Researcher: The target is a GIY-YIG nuclease family protein from Bacteroidota, possibly a single domain of it. The site mixes aromatic and aliphatic side chains with charged groups and exposed backbone, so a binder must cover the oily parts without stranding the polar ones. Our binder is a nanobody, and both chains are numbered sequentially, with no antibody scheme.

Target: MINYIVYILHSEKLNRYYIGYTSNFDLRLEFHKNAPPNKYTANAEDWTLFFNLICNTKAQALSIEKHIKNMKSKVYVENLIKYPEISQKLLIKFKSDS

Starting design: QVQLVESGGGLVQSGDSLRLSCTASGRTFRFFFMGWYRQAPGKRRELVADIFTNGLTLYADSVKGRFTISRDNTKDTVYLQMNSLKPEDTAVYYCNAFHISSGKDYWGKGTQVTVSS

Modeller: Every structure and binding effect here is computed, and none is measured. At the start, the nanobody's CDR1 and CDR2 cover target Leu27, Thr48 and Leu49, while CDR3 runs past target Phe31 and along the loop from Ala44 to Trp47.

Researcher: Does changing binder Phe33 to Gln in CDR1, with His99 to Arg in CDR3, reduce affinity?

Modeller: Yes, predicted affinity falls, so the starting design stays. Phe33 lies against target Leu27, Arg28, Phe31 and Leu49, and His99 hydrogen bonds to the backbone of target Glu45. The variant has no reliable pose. Glutamine probably suits that oily patch poorly, but either substitution could be responsible.

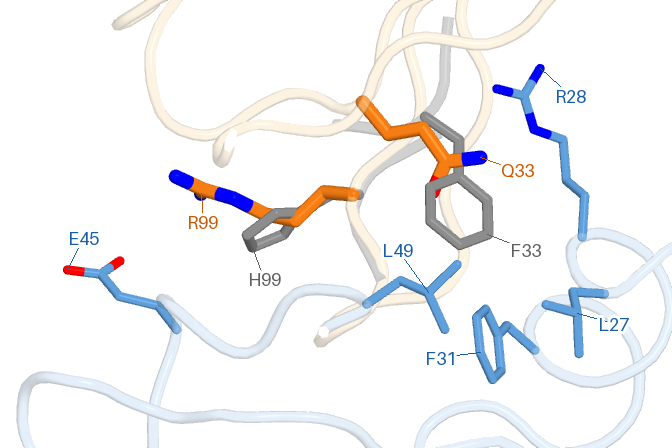
Phe33 to Gln and His99 to Arg near target Leu27, Arg28, Phe31, Glu45 and Leu49, with old side chains gray, new ones orange and target residues blue. These views use one predicted model apiece and draw its polar contacts as dashes; the text follows the consensus of the predictions, so the two can differ.

Researcher: With Phe52 to Tyr in CDR2, does the binder become less sticky?

Modeller: No, it is predicted to be stickier, and this becomes the best design so far. The ring still covers target Leu27 and Leu49, while the new hydroxyl allows hydrogen bonds to target Asp26 and the Leu27 backbone. Tyrosine seems to suit a spot where a hydrophobic patch meets a polar edge.

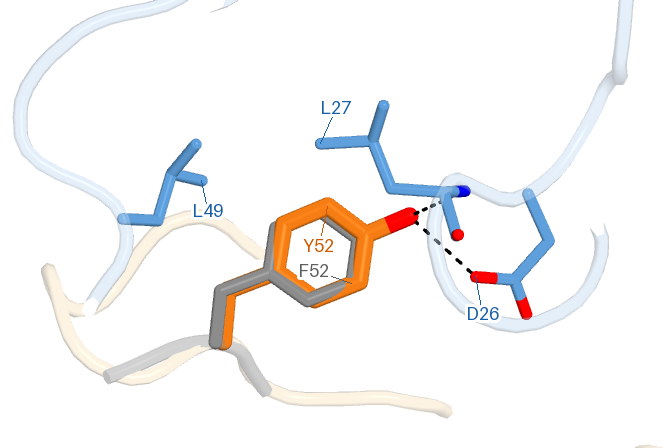
Phe52 to Tyr beside target Asp26, Leu27 and Leu49.

Researcher: Does Asp50 to Glu, also in CDR2, give the target a stronger partner than the best design so far?

Modeller: No, a much weaker one in the prediction, so we keep Asp50. It forms a salt bridge with target Arg28 while sitting near the like-charged target Asp26. An extra methylene might upset that balance, but without a dependable pose the cause is uncertain.

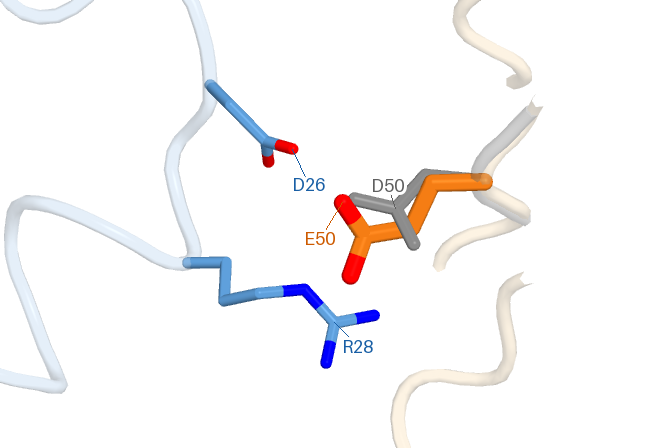
Asp50 to Glu, overlaid on the earlier design's pose, with target Asp26 and Arg28.

Researcher: I only have budget for variants that improve binding. Does binder Phe33 to Tyr qualify?

Modeller: It doesn't; predicted binding drops sharply, and Phe33 stays. Tyrosine keeps the contacts with target Leu27, Arg28 and Phe31 and adds a hydrogen bond to the Arg28 backbone, but loses target Leu49. Binder Ser101 also loses its bond to the target Glu45 backbone. Accommodating the hydroxyl may cost more in fit than the new bond repays.

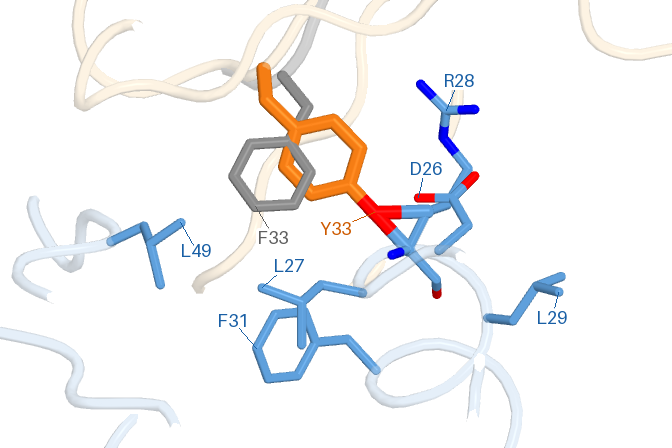
Phe33 to Tyr among target Leu27, Arg28, Phe31 and Leu49.

Researcher: Would you expect binder His99 to Asn to destabilise the complex?

Modeller: Yes, I expect a large loss of stability, so His99 remains. Histidine both rests against target Glu45 and bonds to its backbone. Asparagine can donate a hydrogen bond too, but may lack the reach and ring surface. The variant's placement is too uncertain to check that.

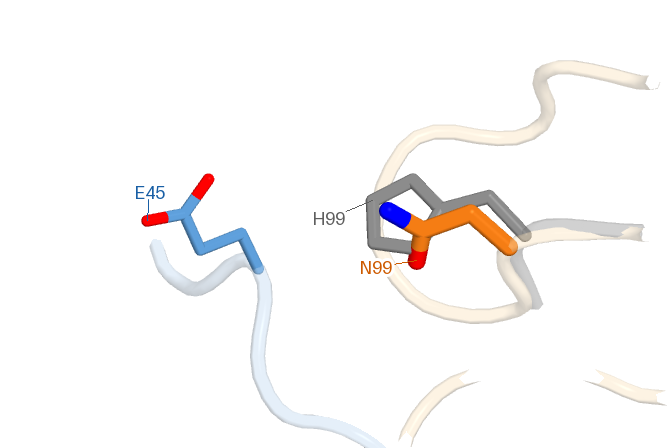
His99 to Asn, overlaid on the earlier design's pose, beside target Glu45.

Researcher: Do binder Asp50 to Tyr and Leu58 to Tyr together reduce affinity?

Modeller: Yes, the prediction is lower, and neither is kept. Tyr50 removes the like-charge pairing with target Asp26, but trades the salt bridge to target Arg28 for simple packing. Leu58 touches target Phe25 and Asp26, whereas Tyr58 touches only Phe25. Binder Asn54 gains a hydrogen bond to target Asn52, but binder Tyr52 loses its bond to Asp26, and binder Asn96 its bond to Arg28. Two added rings may disturb this polar network.

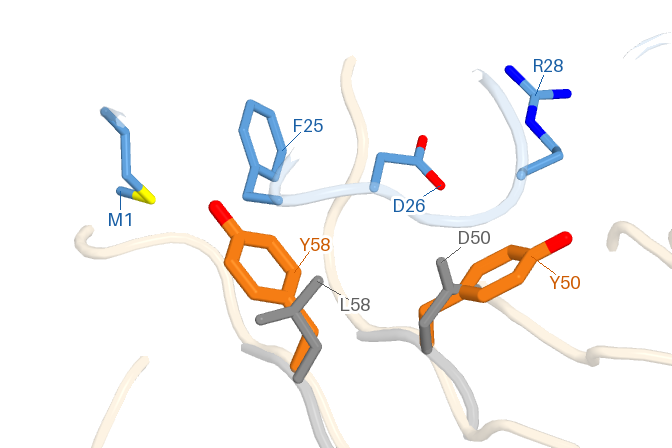
Asp50 to Tyr and Leu58 to Tyr near target Phe25, Asp26 and Arg28.

Researcher: With Asp50 to Glu plus Ile100 to Leu in CDR3, is the binder less sticky?

Modeller: No, it is modelled as stickier, and both enter the best design so far. Ile100 touches target Phe31 and Thr48, while leucine also reaches target Leu9 and Trp47. The backbone of binder Ser101 gains a hydrogen bond to target Thr41. Glu50 rests against target Arg28 without the salt bridge, still near target Asp26. Since Glu50 alone fares badly, leucine likely drives the gain, its branch sitting farther out and fitting this hydrophobic pocket better.

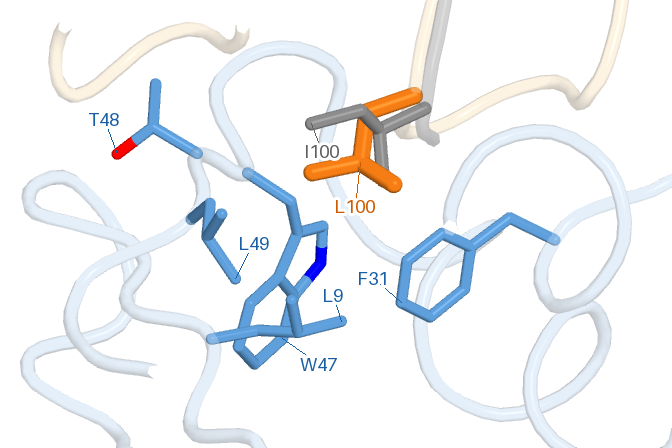
Ile100 to Leu among target Leu9, Phe31, Trp47 and Thr48.

Researcher: Does binder Leu100 to Phe give the target a stronger partner?

Modeller: No, the computed partner is far weaker, so leucine stays. Phenylalanine touches the same target residues, but binder Ser101 loses its bond to target Thr41, and binder Phe33 parts from target Phe31. The rigid ring may push its neighbours out of place, though these small contact changes hardly explain so large a drop.

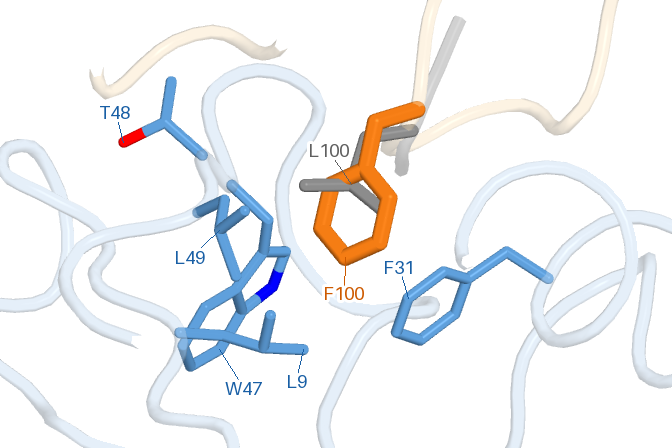
Leu100 to Phe among target Leu9, Phe31, Trp47 and Thr48.

Researcher: Does the CDR1 pair Arg30 to Ser and Phe31 to Asn qualify as an improvement?

Modeller: It doesn't; predicted binding goes down, and both are dropped. Arg30 only grazes target Thr48, and serine makes no lasting contact. Binder Phe31 covers target Glu45, Asp46 and Thr48, while asparagine merely brushes Thr48. The salt bridge from binder Arg27 to target Glu45 also goes, as does the bond from binder Ser101 to target Thr41. Losing the ring is a plausible cause, but it isn't tested alone.

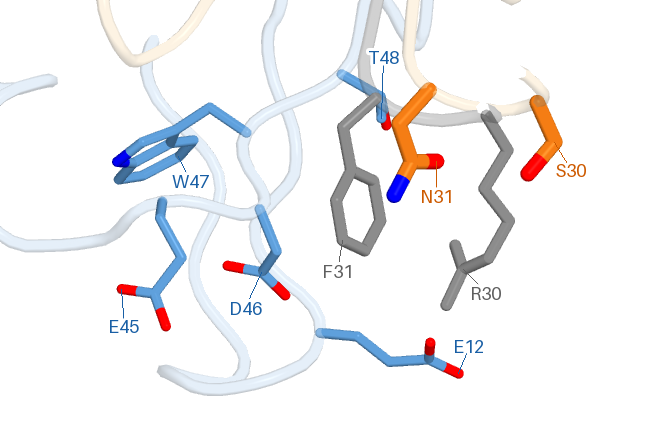
Arg30 to Ser and Phe31 to Asn near target Glu45, Asp46 and Thr48.

Researcher: Would binder Leu100 to Ala with Ser101 to Arg destabilise the complex?

Modeller: Yes, severely in the prediction, so neither carries forward. Leu100 fills its pocket, and Ser101 bonds to target Thr41 and the backbone of target Ala44, Glu45 and Trp47. No trustworthy pose emerges for the variant. Alanine could leave a cavity, and arginine could be too long for serine's niche.

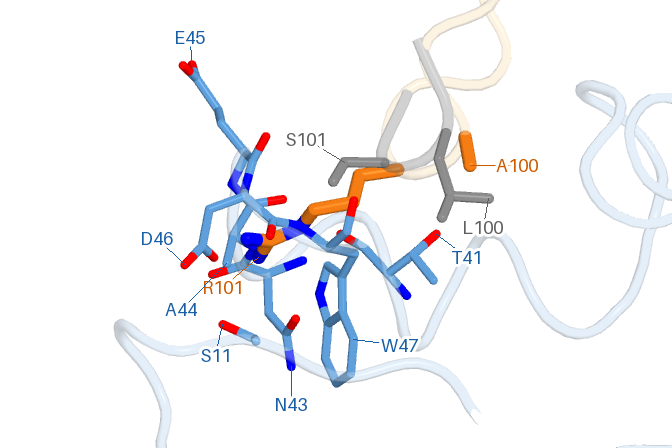
Leu100 to Ala and Ser101 to Arg, overlaid on the earlier design's pose, near target Thr41, Ala44, Glu45 and Trp47.

Researcher: Do Thr28 to Asp in CDR1 and Leu56 to Tyr in CDR2 reduce affinity?

Modeller: No, they raise predicted affinity, and the best design so far now includes both. Binder position 28 has no steady target contact before or after. Leu56 only skims target Asn52, whereas tyrosine lies against it and binder Asn54 gains a hydrogen bond to it, although binder Phe33 loses touch with target Phe31. A broad ring can stack against an amide, which points to Tyr56, but an indirect effect of Asp28 remains possible.

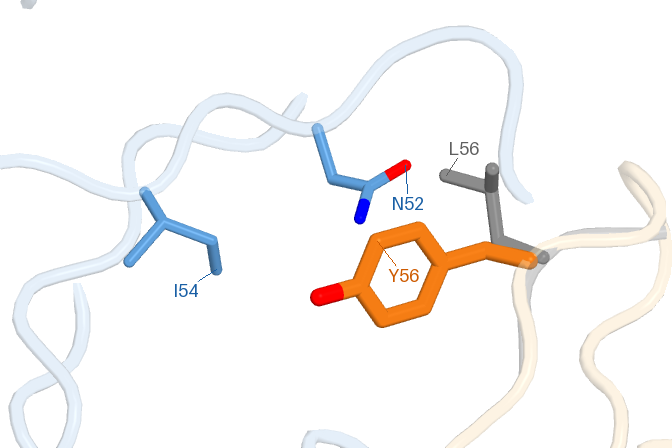
Leu56 to Tyr beside target Asn52 and Ile54.

Researcher: With Ser101 to Tyr and Asp105 to Ser, both in CDR3, is the binder less sticky?

Modeller: Yes, far less sticky by prediction, and we keep neither. Ser101 nestles against the target backbone, while Asp105 forms a salt bridge with target Arg28 and a hydrogen bond to target His32. The variant cannot be placed reliably. Added bulk at 101, lost charge at 105, or both could be responsible.

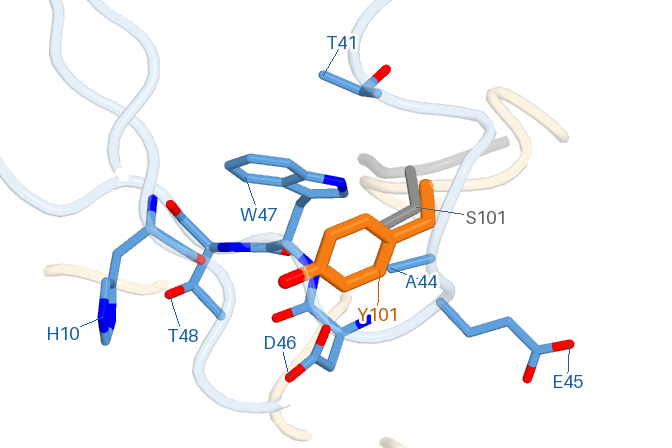
Ser101 to Tyr, overlaid on the earlier design's pose, near target Thr41, Ala44, Glu45 and Trp47.

Researcher: Does binder Tyr52 to Phe with His99 to Arg make a stronger partner?

Modeller: No, a much weaker one is predicted, so both are set aside. There is no credible pose. Phenylalanine lacks the hydroxyl for target Asp26 and the Leu27 backbone, a known disadvantage from the earlier comparison. Arginine might seem a match for target Glu45, but histidine bonds to that residue's backbone, where geometry may matter more than charge.

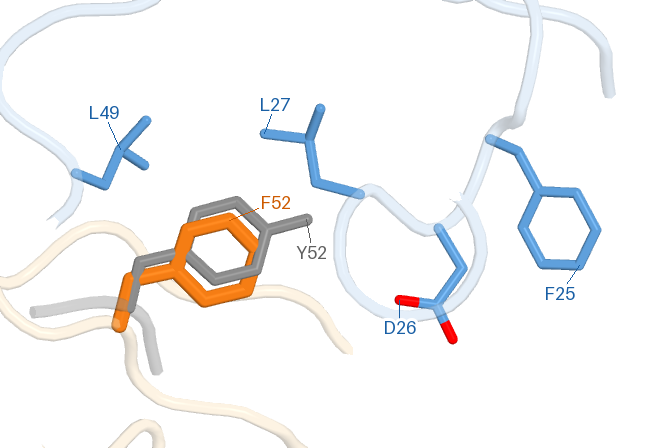
Tyr52 to Phe near target Asp26, Leu27 and Leu49.

Researcher: Does binder Tyr52 to Asn with Leu58 to Val earn a place in the budget?

Modeller: It doesn't; computed binding falls steeply, so the design is unchanged. Binder Asn52 retains only the contact with target Leu49, losing target Asp26 and Leu27. Val58 leaves Asp26 and scarcely reaches target Phe25. Binder Asn54 and Ser101 lose hydrogen bonds too, though binder Asn96 regains one to target Arg28. Both replacements appear too short for this surface.

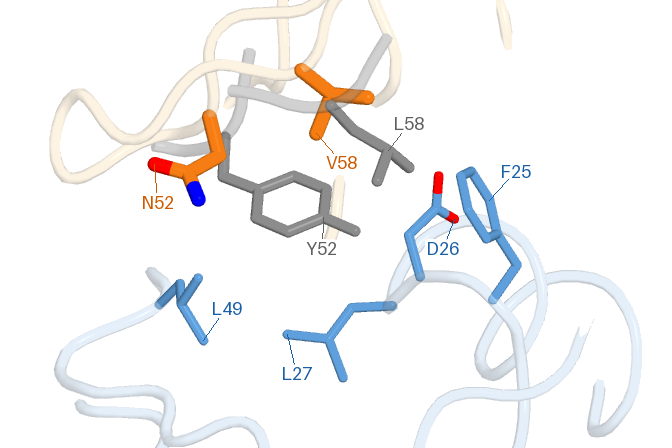
Tyr52 to Asn and Leu58 to Val near target Phe25, Asp26, Leu27 and Leu49.

Researcher: Would you expect binder Tyr56 to His with Ser101 to Ile to destabilise the complex?

Modeller: Yes, I expect it to be much less stable, and neither is retained. The pose is unresolved. Histidine offers target Asn52 a smaller ring, and isoleucine replaces serine's hydroxyl with branched hydrocarbon beside the backbone of target Ala44, Glu45 and Trp47. Every Ser101 replacement so far fares badly, but always alongside another substitution.

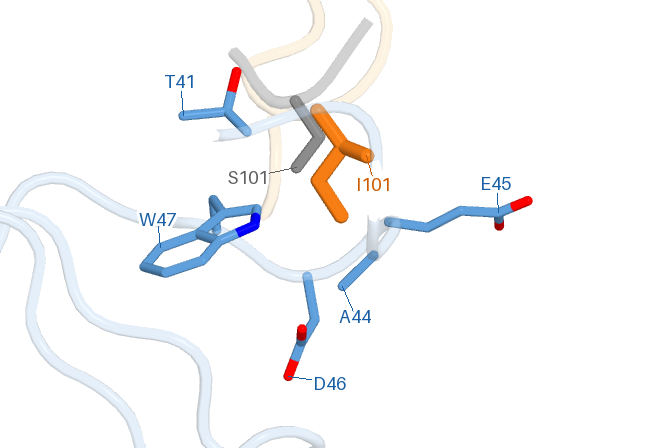
Ser101 to Ile, overlaid on the earlier design's pose, near target Thr41, Ala44, Glu45 and Trp47.

Researcher: Does Phe98 to Ile in CDR3 reduce affinity?

Modeller: Yes, predicted affinity drops greatly, so Phe98 stays. Its ring sits against target Arg28, Phe31 and His32, all of which have flat groups that can pair with an aromatic. Isoleucine is hydrophobic but offers no such face. That is a likely explanation, though the variant yields no firm pose to inspect.

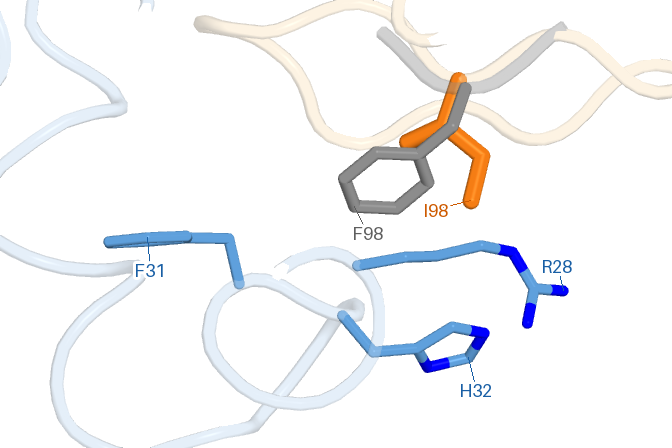
Phe98 to Ile, overlaid on the earlier design's pose, with target Arg28, Phe31 and His32.

Researcher: With Tyr52 to Trp, and Asn96 to Tyr in CDR3, does the binder become less sticky?

Modeller: Yes, it is modelled as much less sticky, and neither is adopted. Trp52 covers target Asp26, Leu27 and Leu49 but makes none of tyrosine's hydrogen bonds. Tyr96 packs against and bonds to target Arg28, which Asn96 hardly touches, and binder Glu50 gains a salt bridge there. However, binder Phe33 exchanges target Leu49 for target Phe31, and binder Tyr56 leaves target Asn52. The larger rings may shift the interface at a cost those gains cannot cover.

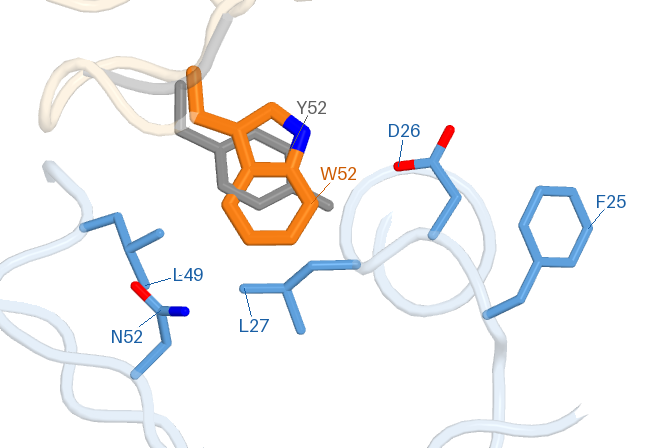
Tyr52 to Trp near target Asp26, Leu27, Leu49 and Asn52.

Researcher: Which design is best overall, and what does this target want?

Modeller: The best carries Thr28 to Asp, Asp50 to Glu, Phe52 to Tyr, Leu56 to Tyr and Ile100 to Leu. It has a confidently modelled interface and is predicted to bind far better than the start.

Final design: QVQLVESGGGLVQSGDSLRLSCTASGRDFRFFFMGWYRQAPGKRRELVAEIYTNGYTLYADSVKGRFTISRDNTKDTVYLQMNSLKPEDTAVYYCNAFHLSSGKDYWGKGTQVTVSS

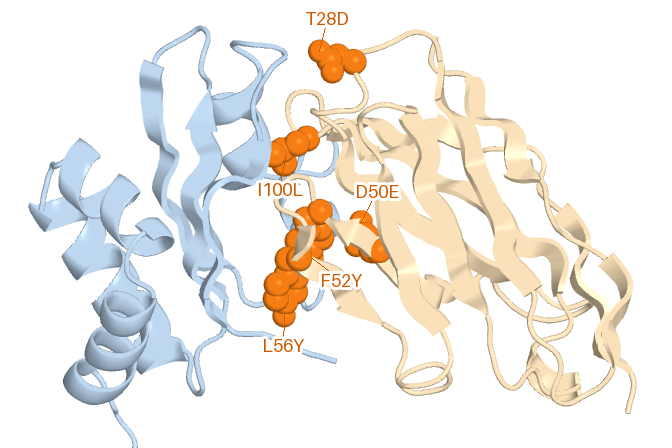
The final complex, with the target pale blue, the binder pale orange and side chains that differ from the start as orange spheres.

Modeller: The predictions favor closely fitted side chains at the core. The binder does best with Phe33 over target Leu27 and Leu49, Phe98 against target Arg28, Phe31 and His32, and Leu100 beside target Phe31, Trp47 and Thr48. At the polar edges, they favor Tyr52 bonding to target Asp26 and the Leu27 backbone, and His99 bonding to the target Glu45 backbone.

With evidence only from paired substitutions, they also favor keeping the binder's small Ser101 against the target loop, Asp105 opposite target Arg28, and Phe31, Tyr56 and Leu58 around the rim. Binder Glu50 is tolerated alongside Leu100, with no sign that it helps by itself.

They argue against a hydroxyl at binder position 33, an aromatic ring at 100, and losing the ring at 98 or 99, and probably against bulk at 101. A new contact seems worthwhile here only when the surrounding fit survives it.